Mutating a minibinder against a Giardia prefoldin subunit

The site on this prefoldin subunit from Giardia intestinalis poses a mixed chemical problem. Its strands offer backbone groups that need hydrogen-bond partners, while the hydrophobic side chains on those strands and a nearby helix lie among acids and bases. A binder, here one of 75 residues, has to cover the greasy parts without stranding the polar ones.

Target sequence: MEAFVDVRMLGLWASSKAATCTNEISECQDVMHFLLAAEELLLSGKSERKVLVHLGCDVYEPGLCDLNGWIKIHLGAGIVVEMTYAEAKKYLTRRIRDLTDEIDELHKTMADCAALCSN

Starting binder: SSERWFDVKFARGGKPLEHPFIPMVRFDLSEERLKELIERARKRGRTKAAAHLERLLEKFRKNPEKLEFYAVPEQ

Folding the sequences together gives this model.
Amino acid sequence: MEAFVDVRMLGLWASSKAATCTNEISECQDVMHFLLAAEELLLSGKSERKVLVHLGCDVYEPGLCDLNGWIKIHLGAGIVVEMTYAEAKKYLTRRIRDLTDEIDELHKTMADCAALCSN
Amino acid sequence: SSERWFDVKFARGGKPLEHPFIPMVRFDLSEERLKELIERARKRGRTKAAAHLERLLEKFRKNPEKLEFYAVPEQ
Repeated sequence: MEAFVDVRMLGLWASSKAATCTNEISECQDVMHFLLAAEELLLSGKSERKVLVHLGCDVYEPGLCDLNGWIKIHLGAGIVVEMTYAEAKKYLTRRIRDLTDEIDELHKTMADCAALCSN
Repeated sequence: SSERWFDVKFARGGKPLEHPFIPMVRFDLSEERLKELIERARKRGRTKAAAHLERLLEKFRKNPEKLEFYAVPEQ
């Protein structure tokens, strides 16, 4: 007995997943912009970047981000890793590429589902 | 010796990211500095901010290593 595939629900699932991937790319790009600015500072001989630390209720304190320090990155499923800034840049570059490829596959799935439903 | 390292979560438009990146940030935060911030908030009539900072001071006295903060890059 072959399993039944609900083509309409598969198409909806693919669309929802693609939106999730798109949001993750946007978050990765925000962090990538931070890392690229940090890379420029490191190349100019600096080792720290000024940030504003939010203490709550719109109260801020100046702080210094150590560009030679570690970044903790949440990979999902409760997994946290520590990386250097250079390692984080490499990781995010690969992650964005992988998410982009996944979105392309999901769009093909959506198109296939749409074609089957129209017939 | 007054400088402390904190795990500071990256913010996006005032909100933490869903998949947070947590750089190490050094800033001078002490009981004395928090008291200064509380008094400044009170003088400016920021009652909610003053109350929040009082709660932060109490948490700082108990266990400063468990504090979590968010950061915004300075432009």

All structures and effects on binding are computational predictions, presumably reasonable guesses but not measured results. Mutations are always in the binder, and the starting sequence serves as the current lead until a mutant outperforms it.

L53->A shortens a leucine in the binder's second helix that rests against target V59. The mutant is predicted to be a poorer binder than the current lead. Alanine makes no lasting contact, and binder R46 loses its hydrogen bond to the backbone of target C57. A methyl group is probably too short to reach V59.

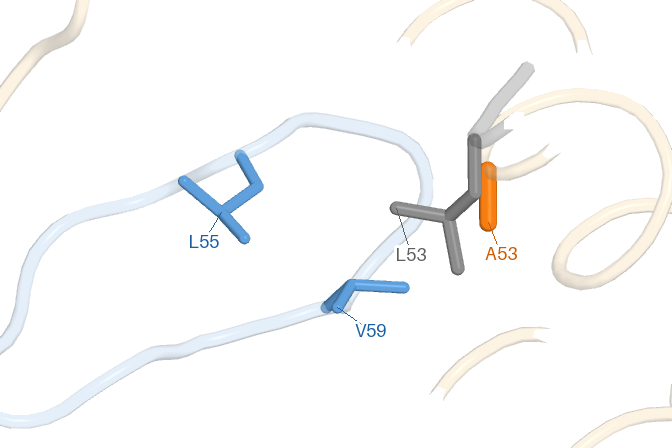
L53->A near target L55 and V59, with the old side chain in gray, the new one in orange and target residues in blue. These views use one predicted model apiece and draw its polar contacts as dashes; the text goes by what most predictions agree on, which may be fewer bonds.

F10->N + E18->M changes a first-strand phenylalanine lying on target V31 and F34, and a loop glutamate that makes a backbone hydrogen bond to target E27, close to its like charge. Here the pair is predicted to keep binding steady. N10 leaves the hydrophobic patch, while M18 keeps the bond and lies against target E24 and E27. Relief of repulsion may offset the lost packing.

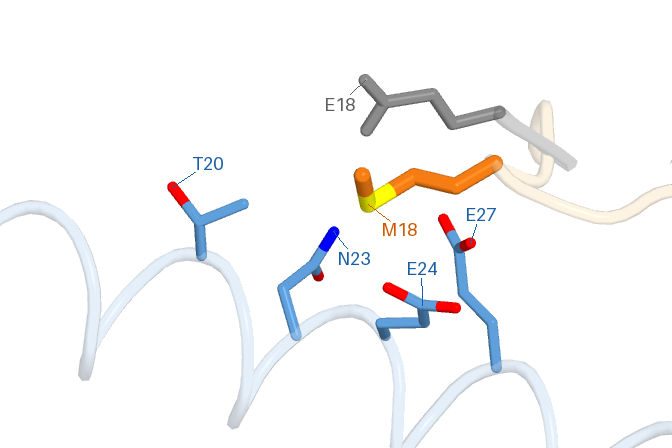
E18->M with target T20, N23, E24 and E27.

F27->E + R46->Q replaces a second-strand ring touching target V53 and a loop arginine bonded to the backbone of target C57. With both in place, the binder is predicted to hold the target more loosely. The model cannot place it reliably, so the new contacts are unknown. A carboxylate beside valine could be costly, but so could losing the arginine.

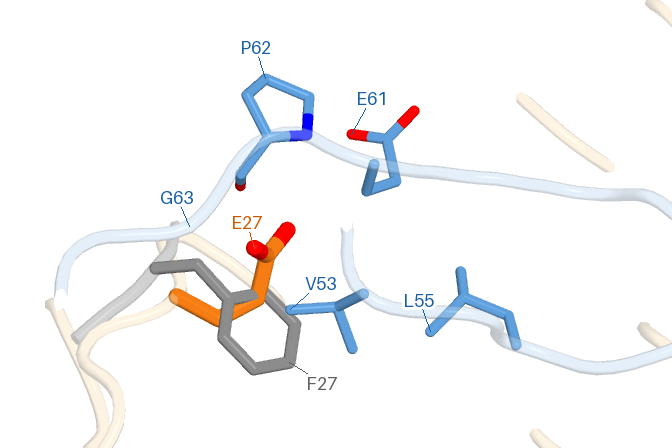
F27->E with target V53, L55, E61, P62 and G63.

R26->K + L37->Y + L56->M alters a second-strand arginine that forms a salt bridge with target E48 and pairs with the backbone of target L64, a first-helix leucine against target E61, and a second-helix leucine grazing target L55. What the set does, in the model, is reduce binding. Again no trustworthy complex emerges, and no single mutation can be blamed.

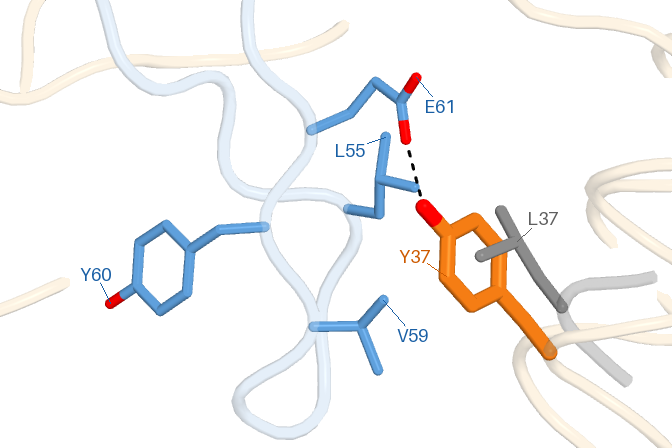
L37->Y with target L55, V59, Y60 and E61.

L37->V trims the same first-helix leucine beside target E61. It is expected to leave binding as is, so the current lead stays. Valine still reaches E61, which suggests that a smaller aliphatic group is enough here.

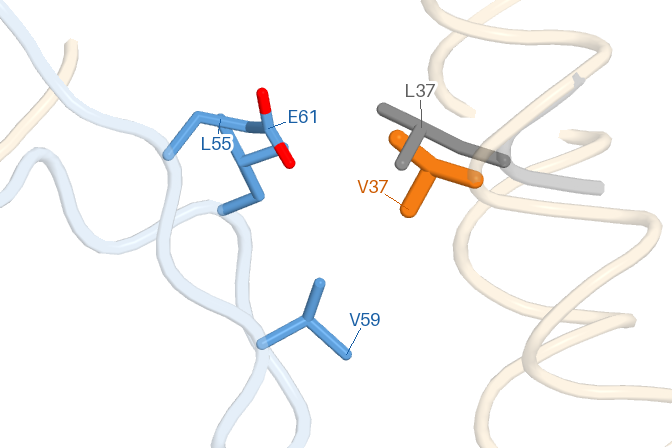
L37->V with target L55, V59 and E61.

I22->D + R26->I + R33->H changes a second-strand isoleucine that pairs with the backbone of target K72 and touches target K72 and H74, along with the arginines bridging to target E48 and E61. This binder is predicted to underperform the current lead. The backbone bonds at binder positions 22 and 26 survive, D22 hydrogen-bonds to target H74, and H33 to target E61. Both salt bridges vanish, however, and the new bonds probably cannot repay them and the isoleucine's packing.

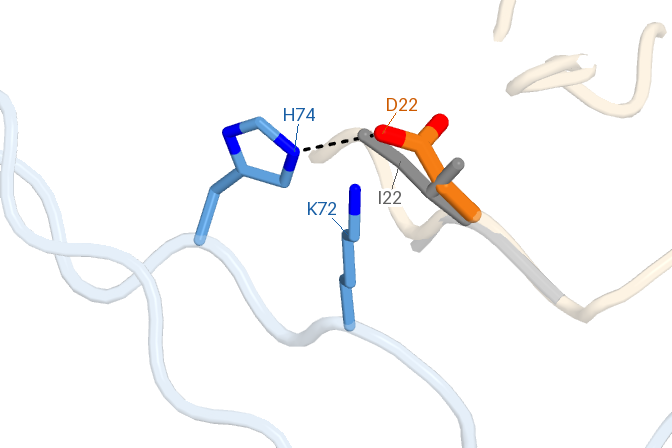
I22->D with target K72 and H74.

D7->W + F21->W replaces a first-strand aspartate salt-bridged to target K72 and a second-strand ring on target V31 and I71. The mutant is predicted to be on par with the current lead. W7 spreads over target W70, I71, K72 and E82, and W21 adds target F34 to the old contacts. The extra covered surface may just compensate for the missing salt bridge.

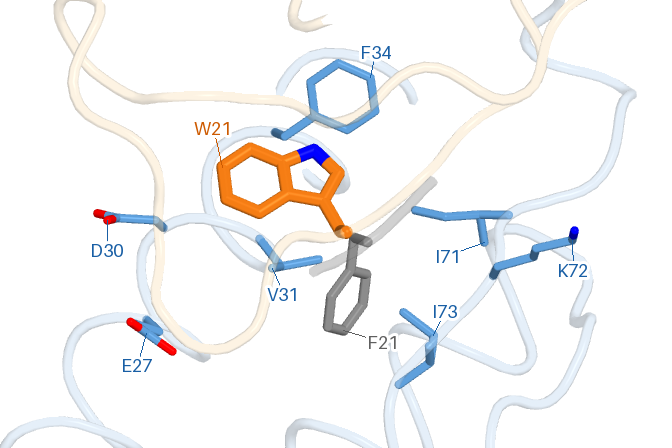
F21->W with target E27, D30, V31, F34, I71, K72 and I73.

P20->S + M24->L + F27->M alters second-strand residues that respectively touch target H74, pair with the backbone of target D66, and cover target V53. Here computed binding holds steady. S20 gains a backbone bond to H74, which proline cannot donate, while L24 loses its own and only brushes the target. M27 still covers V53, so a flexible hydrophobic chain seems an adequate substitute for the ring.

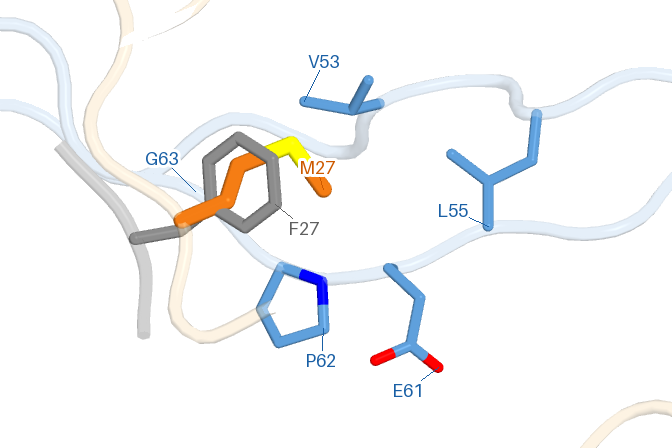
F27->M with target V53, L55, E61, P62 and G63.

L17->F + L53->Q + E74->D changes a loop leucine against target E27, the helical leucine on target V59, and a glutamate near the C terminus that pairs with the backbone of target K50 and touches target K50 and L52. With these in place, the binder is expected to bind as before. F17 extends to target D30 and V31, whereas D74 loses its hold. Unlike alanine, Q53 still reaches V59, and it also bonds to the backbone of target L55 and G56. Reach may matter more at this position than a purely hydrophobic character.

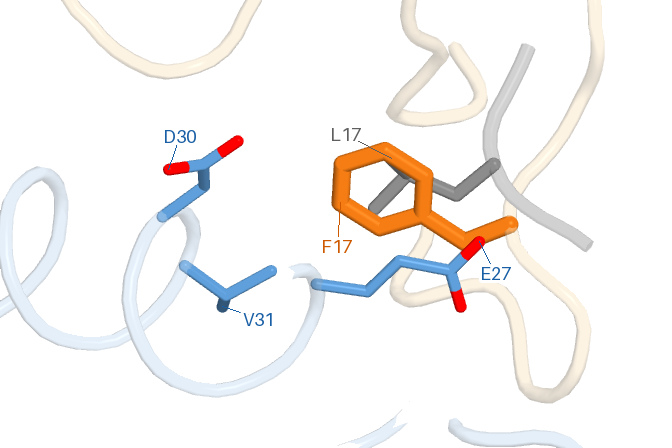
L17->F with target E27, D30 and V31.

A49->K + P73->E replaces a second-helix alanine just brushing target C57 and V59, and a third-strand proline on target F34. The predicted effect is to leave binding as it was. K49 settles against C57 and V59, and E73 trades F34 for a salt bridge with target R49. Binder R46 loses its bond to C57, and the gains and losses apparently cancel.

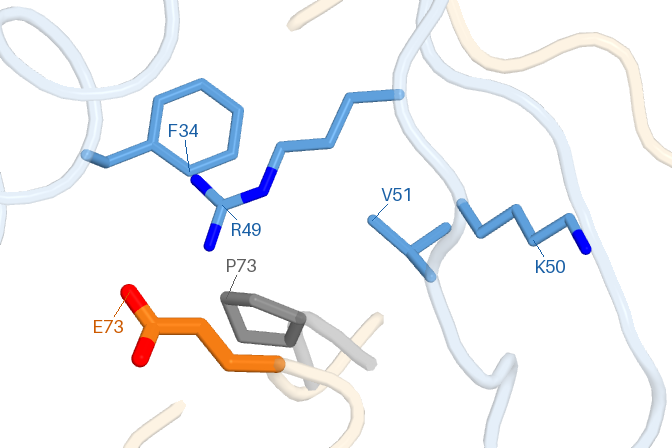
P73->E with target F34, R49, K50 and V51.

P20->F + F21->V + M24->E changes the second-strand proline on target H74, the ring on target V31 and I71, and the methionine paired with target D66. The set is expected to improve binding, and it becomes the current lead. F20 now lies against target V31, I73 and L92. V21 pairs with the backbone of target K72, as binder I22 used to, while I22 moves to target F34 and binder H19 pairs with target H74.

The strand thus appears to slip by one residue, seating a ring among hydrophobic side chains while keeping its backbone bonded. E24 hydrogen-bonds to target N68 but sits near the like charge of target D66, so its contribution is unclear. The predicted gain belongs to the mutations as a group.

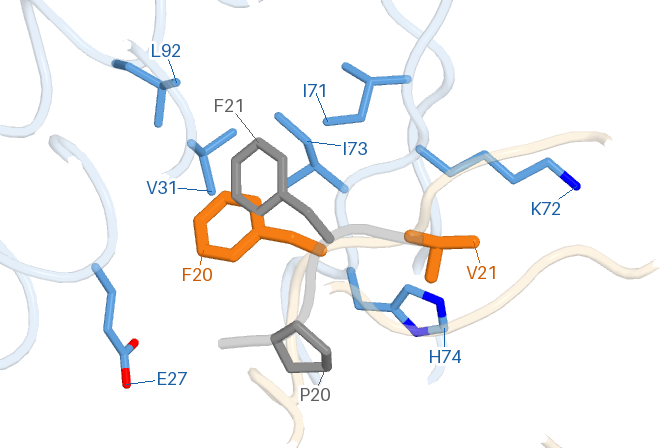
F21->V + P20->F with target E27, V31, I71, K72, I73, H74 and L92.

Y70->F + V72->K alters third-strand residues paired with the backbones of target H54 and L52, respectively, with the tyrosine also packing against H54 and making a further hydrogen bond to it. This binder is predicted to outbind the current lead and takes its place. Both backbone pairings persist, and F70 stays against H54 without the extra bond. Binder K72 lays its long chain on target L52 and Y60. That added coverage may help, although neither mutation is tested alone.

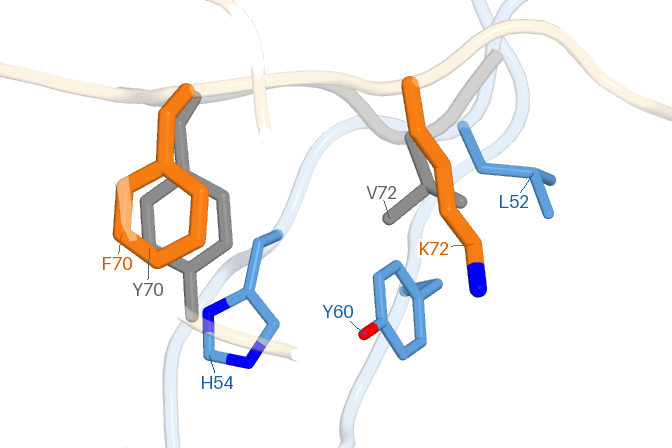
Y70->F + V72->K with target L52, H54 and Y60.

L56->Y enlarges a second-helix leucine that, in the current lead, rests on target L55. The mutant is predicted to be a far poorer binder. Tyrosine still touches L55, and scattered changes elsewhere do not explain so large a drop. The ring may be too bulky for the space between the helix and the target.

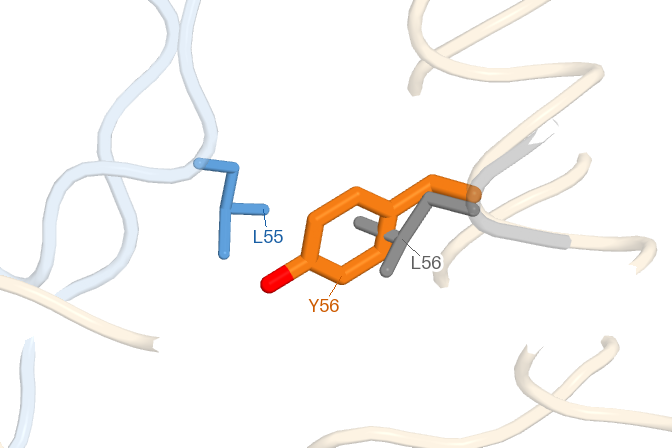
L56->Y with target L55.

K72->E reverses the charge of the binder's third-strand lysine, which pairs with the backbone of target L52 and lies on target L52 and Y60. Here the mutation raises predicted binding, and it is carried forward into the current lead. E72 keeps the backbone pairing and gives up the packing for a hydrogen bond to target H54. Binder R46 also gains a bond to the backbone of target D58. A carboxylate plausibly suits the neighboring histidine better than an amine does, enough to outweigh the lost packing.

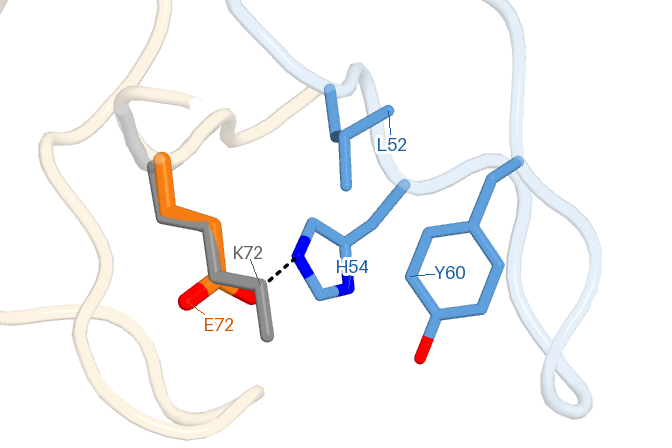
K72->E with target L52, H54 and Y60.

D7->Y + A11->S + R44->K replaces the aspartate bridging to target K72, plus a first-strand alanine and a first-helix arginine that make no lasting target contact. With these in place, the binder is predicted to bind far more loosely. Y7 merely rests against K72, S11 and K44 remain off the target, and binder H19 loses its backbone pairing with target H74. The missing salt bridge is a suspect, but D7->W removed it without a net predicted cost in an earlier background, so context probably matters.

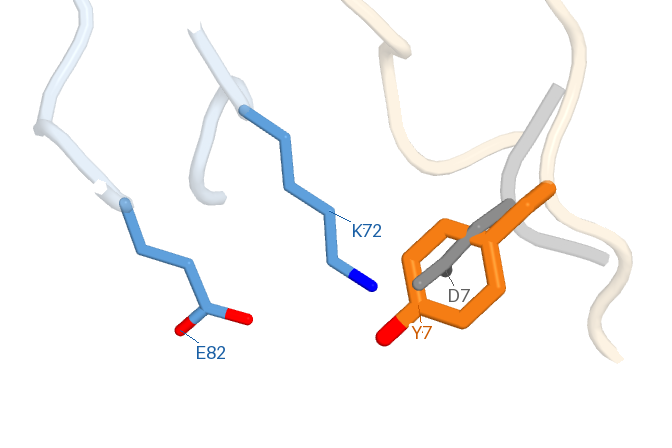
D7->Y with target K72 and E82.

D7->Y + F10->L + E72->V changes that same aspartate, the ring on target D30, V31 and F34, and the glutamate bonded to target L52 and H54. What the set does, by prediction, is sharply reduce binding. Y7 and L10 both lose touch with the target, and V72 holds L52 but cannot bond to H54. Binder V21 also loses its pairing with target K72, and binder I22 leaves target F34. These combined losses probably unsettle the second strand, though their separate weights are unknown.

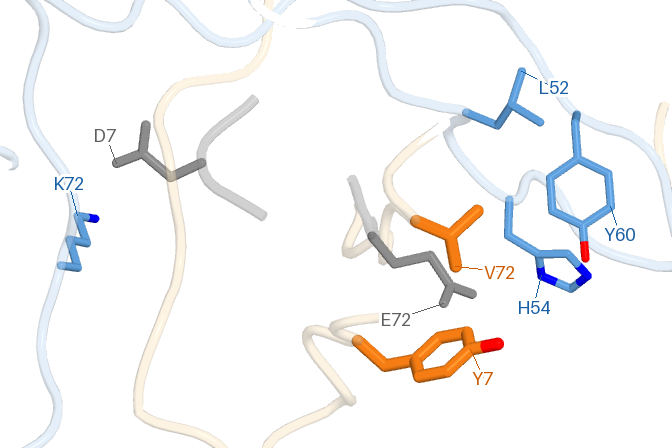
E72->V + D7->Y with target L52, H54, Y60 and K72.

The best design overall carries P20->F + F21->V + M24->E + Y70->F + V72->E. It is predicted to bind far better than the starting sequence, and its interface is modelled with confidence.

Final binder: SSERWFDVKFARGGKPLEHFVIPEVRFDLSEERLKELIERARKRGRTKAAAHLERLLEKFRKNPEKLEFFAEPEQ

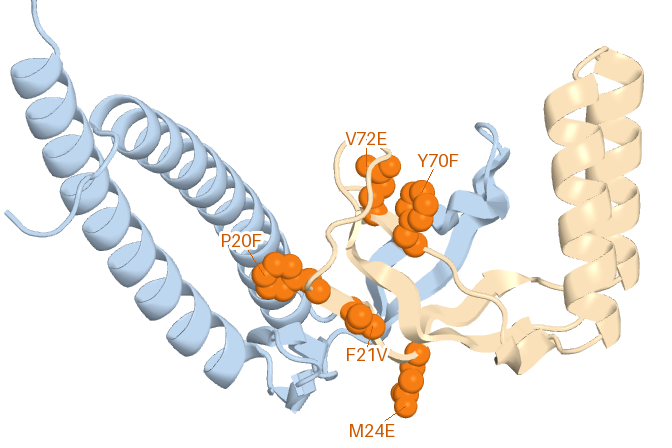
The whole final complex, with the target in pale blue, the binder in pale orange and side chains that differ from the start as orange spheres.

For this target, the predictions favor backbone pairing along both stretches of strand: binder positions 19, 21 and 26 with target H74, K72 and L64, and binder positions 70, 72 and 74 with target H54, L52 and K50. They favor an aromatic ring at binder position 20, introduced together with V21 and E24, to meet target V31, I73 and L92, while binder F10 and I22 cover target F34. Binder position 27 does well with a hydrophobic group on target V53, position 53 with a chain long enough to reach target V59, and position 56 with leucine against target L55.

Among polar contacts, the clearest predicted preference is glutamate at binder position 72, beside target H54. The best design also keeps salt bridges from binder D7, R12, R26 and R33 to target K72, D30, E48 and E61, respectively, though none is tested alone. The predictions argue against alanine at binder position 53 and tyrosine at 56. Less certainly, since these changes only appear in combinations, they argue against tyrosine at binder position 7, an acid at 27, and removing the arginines at 26 and 33 together.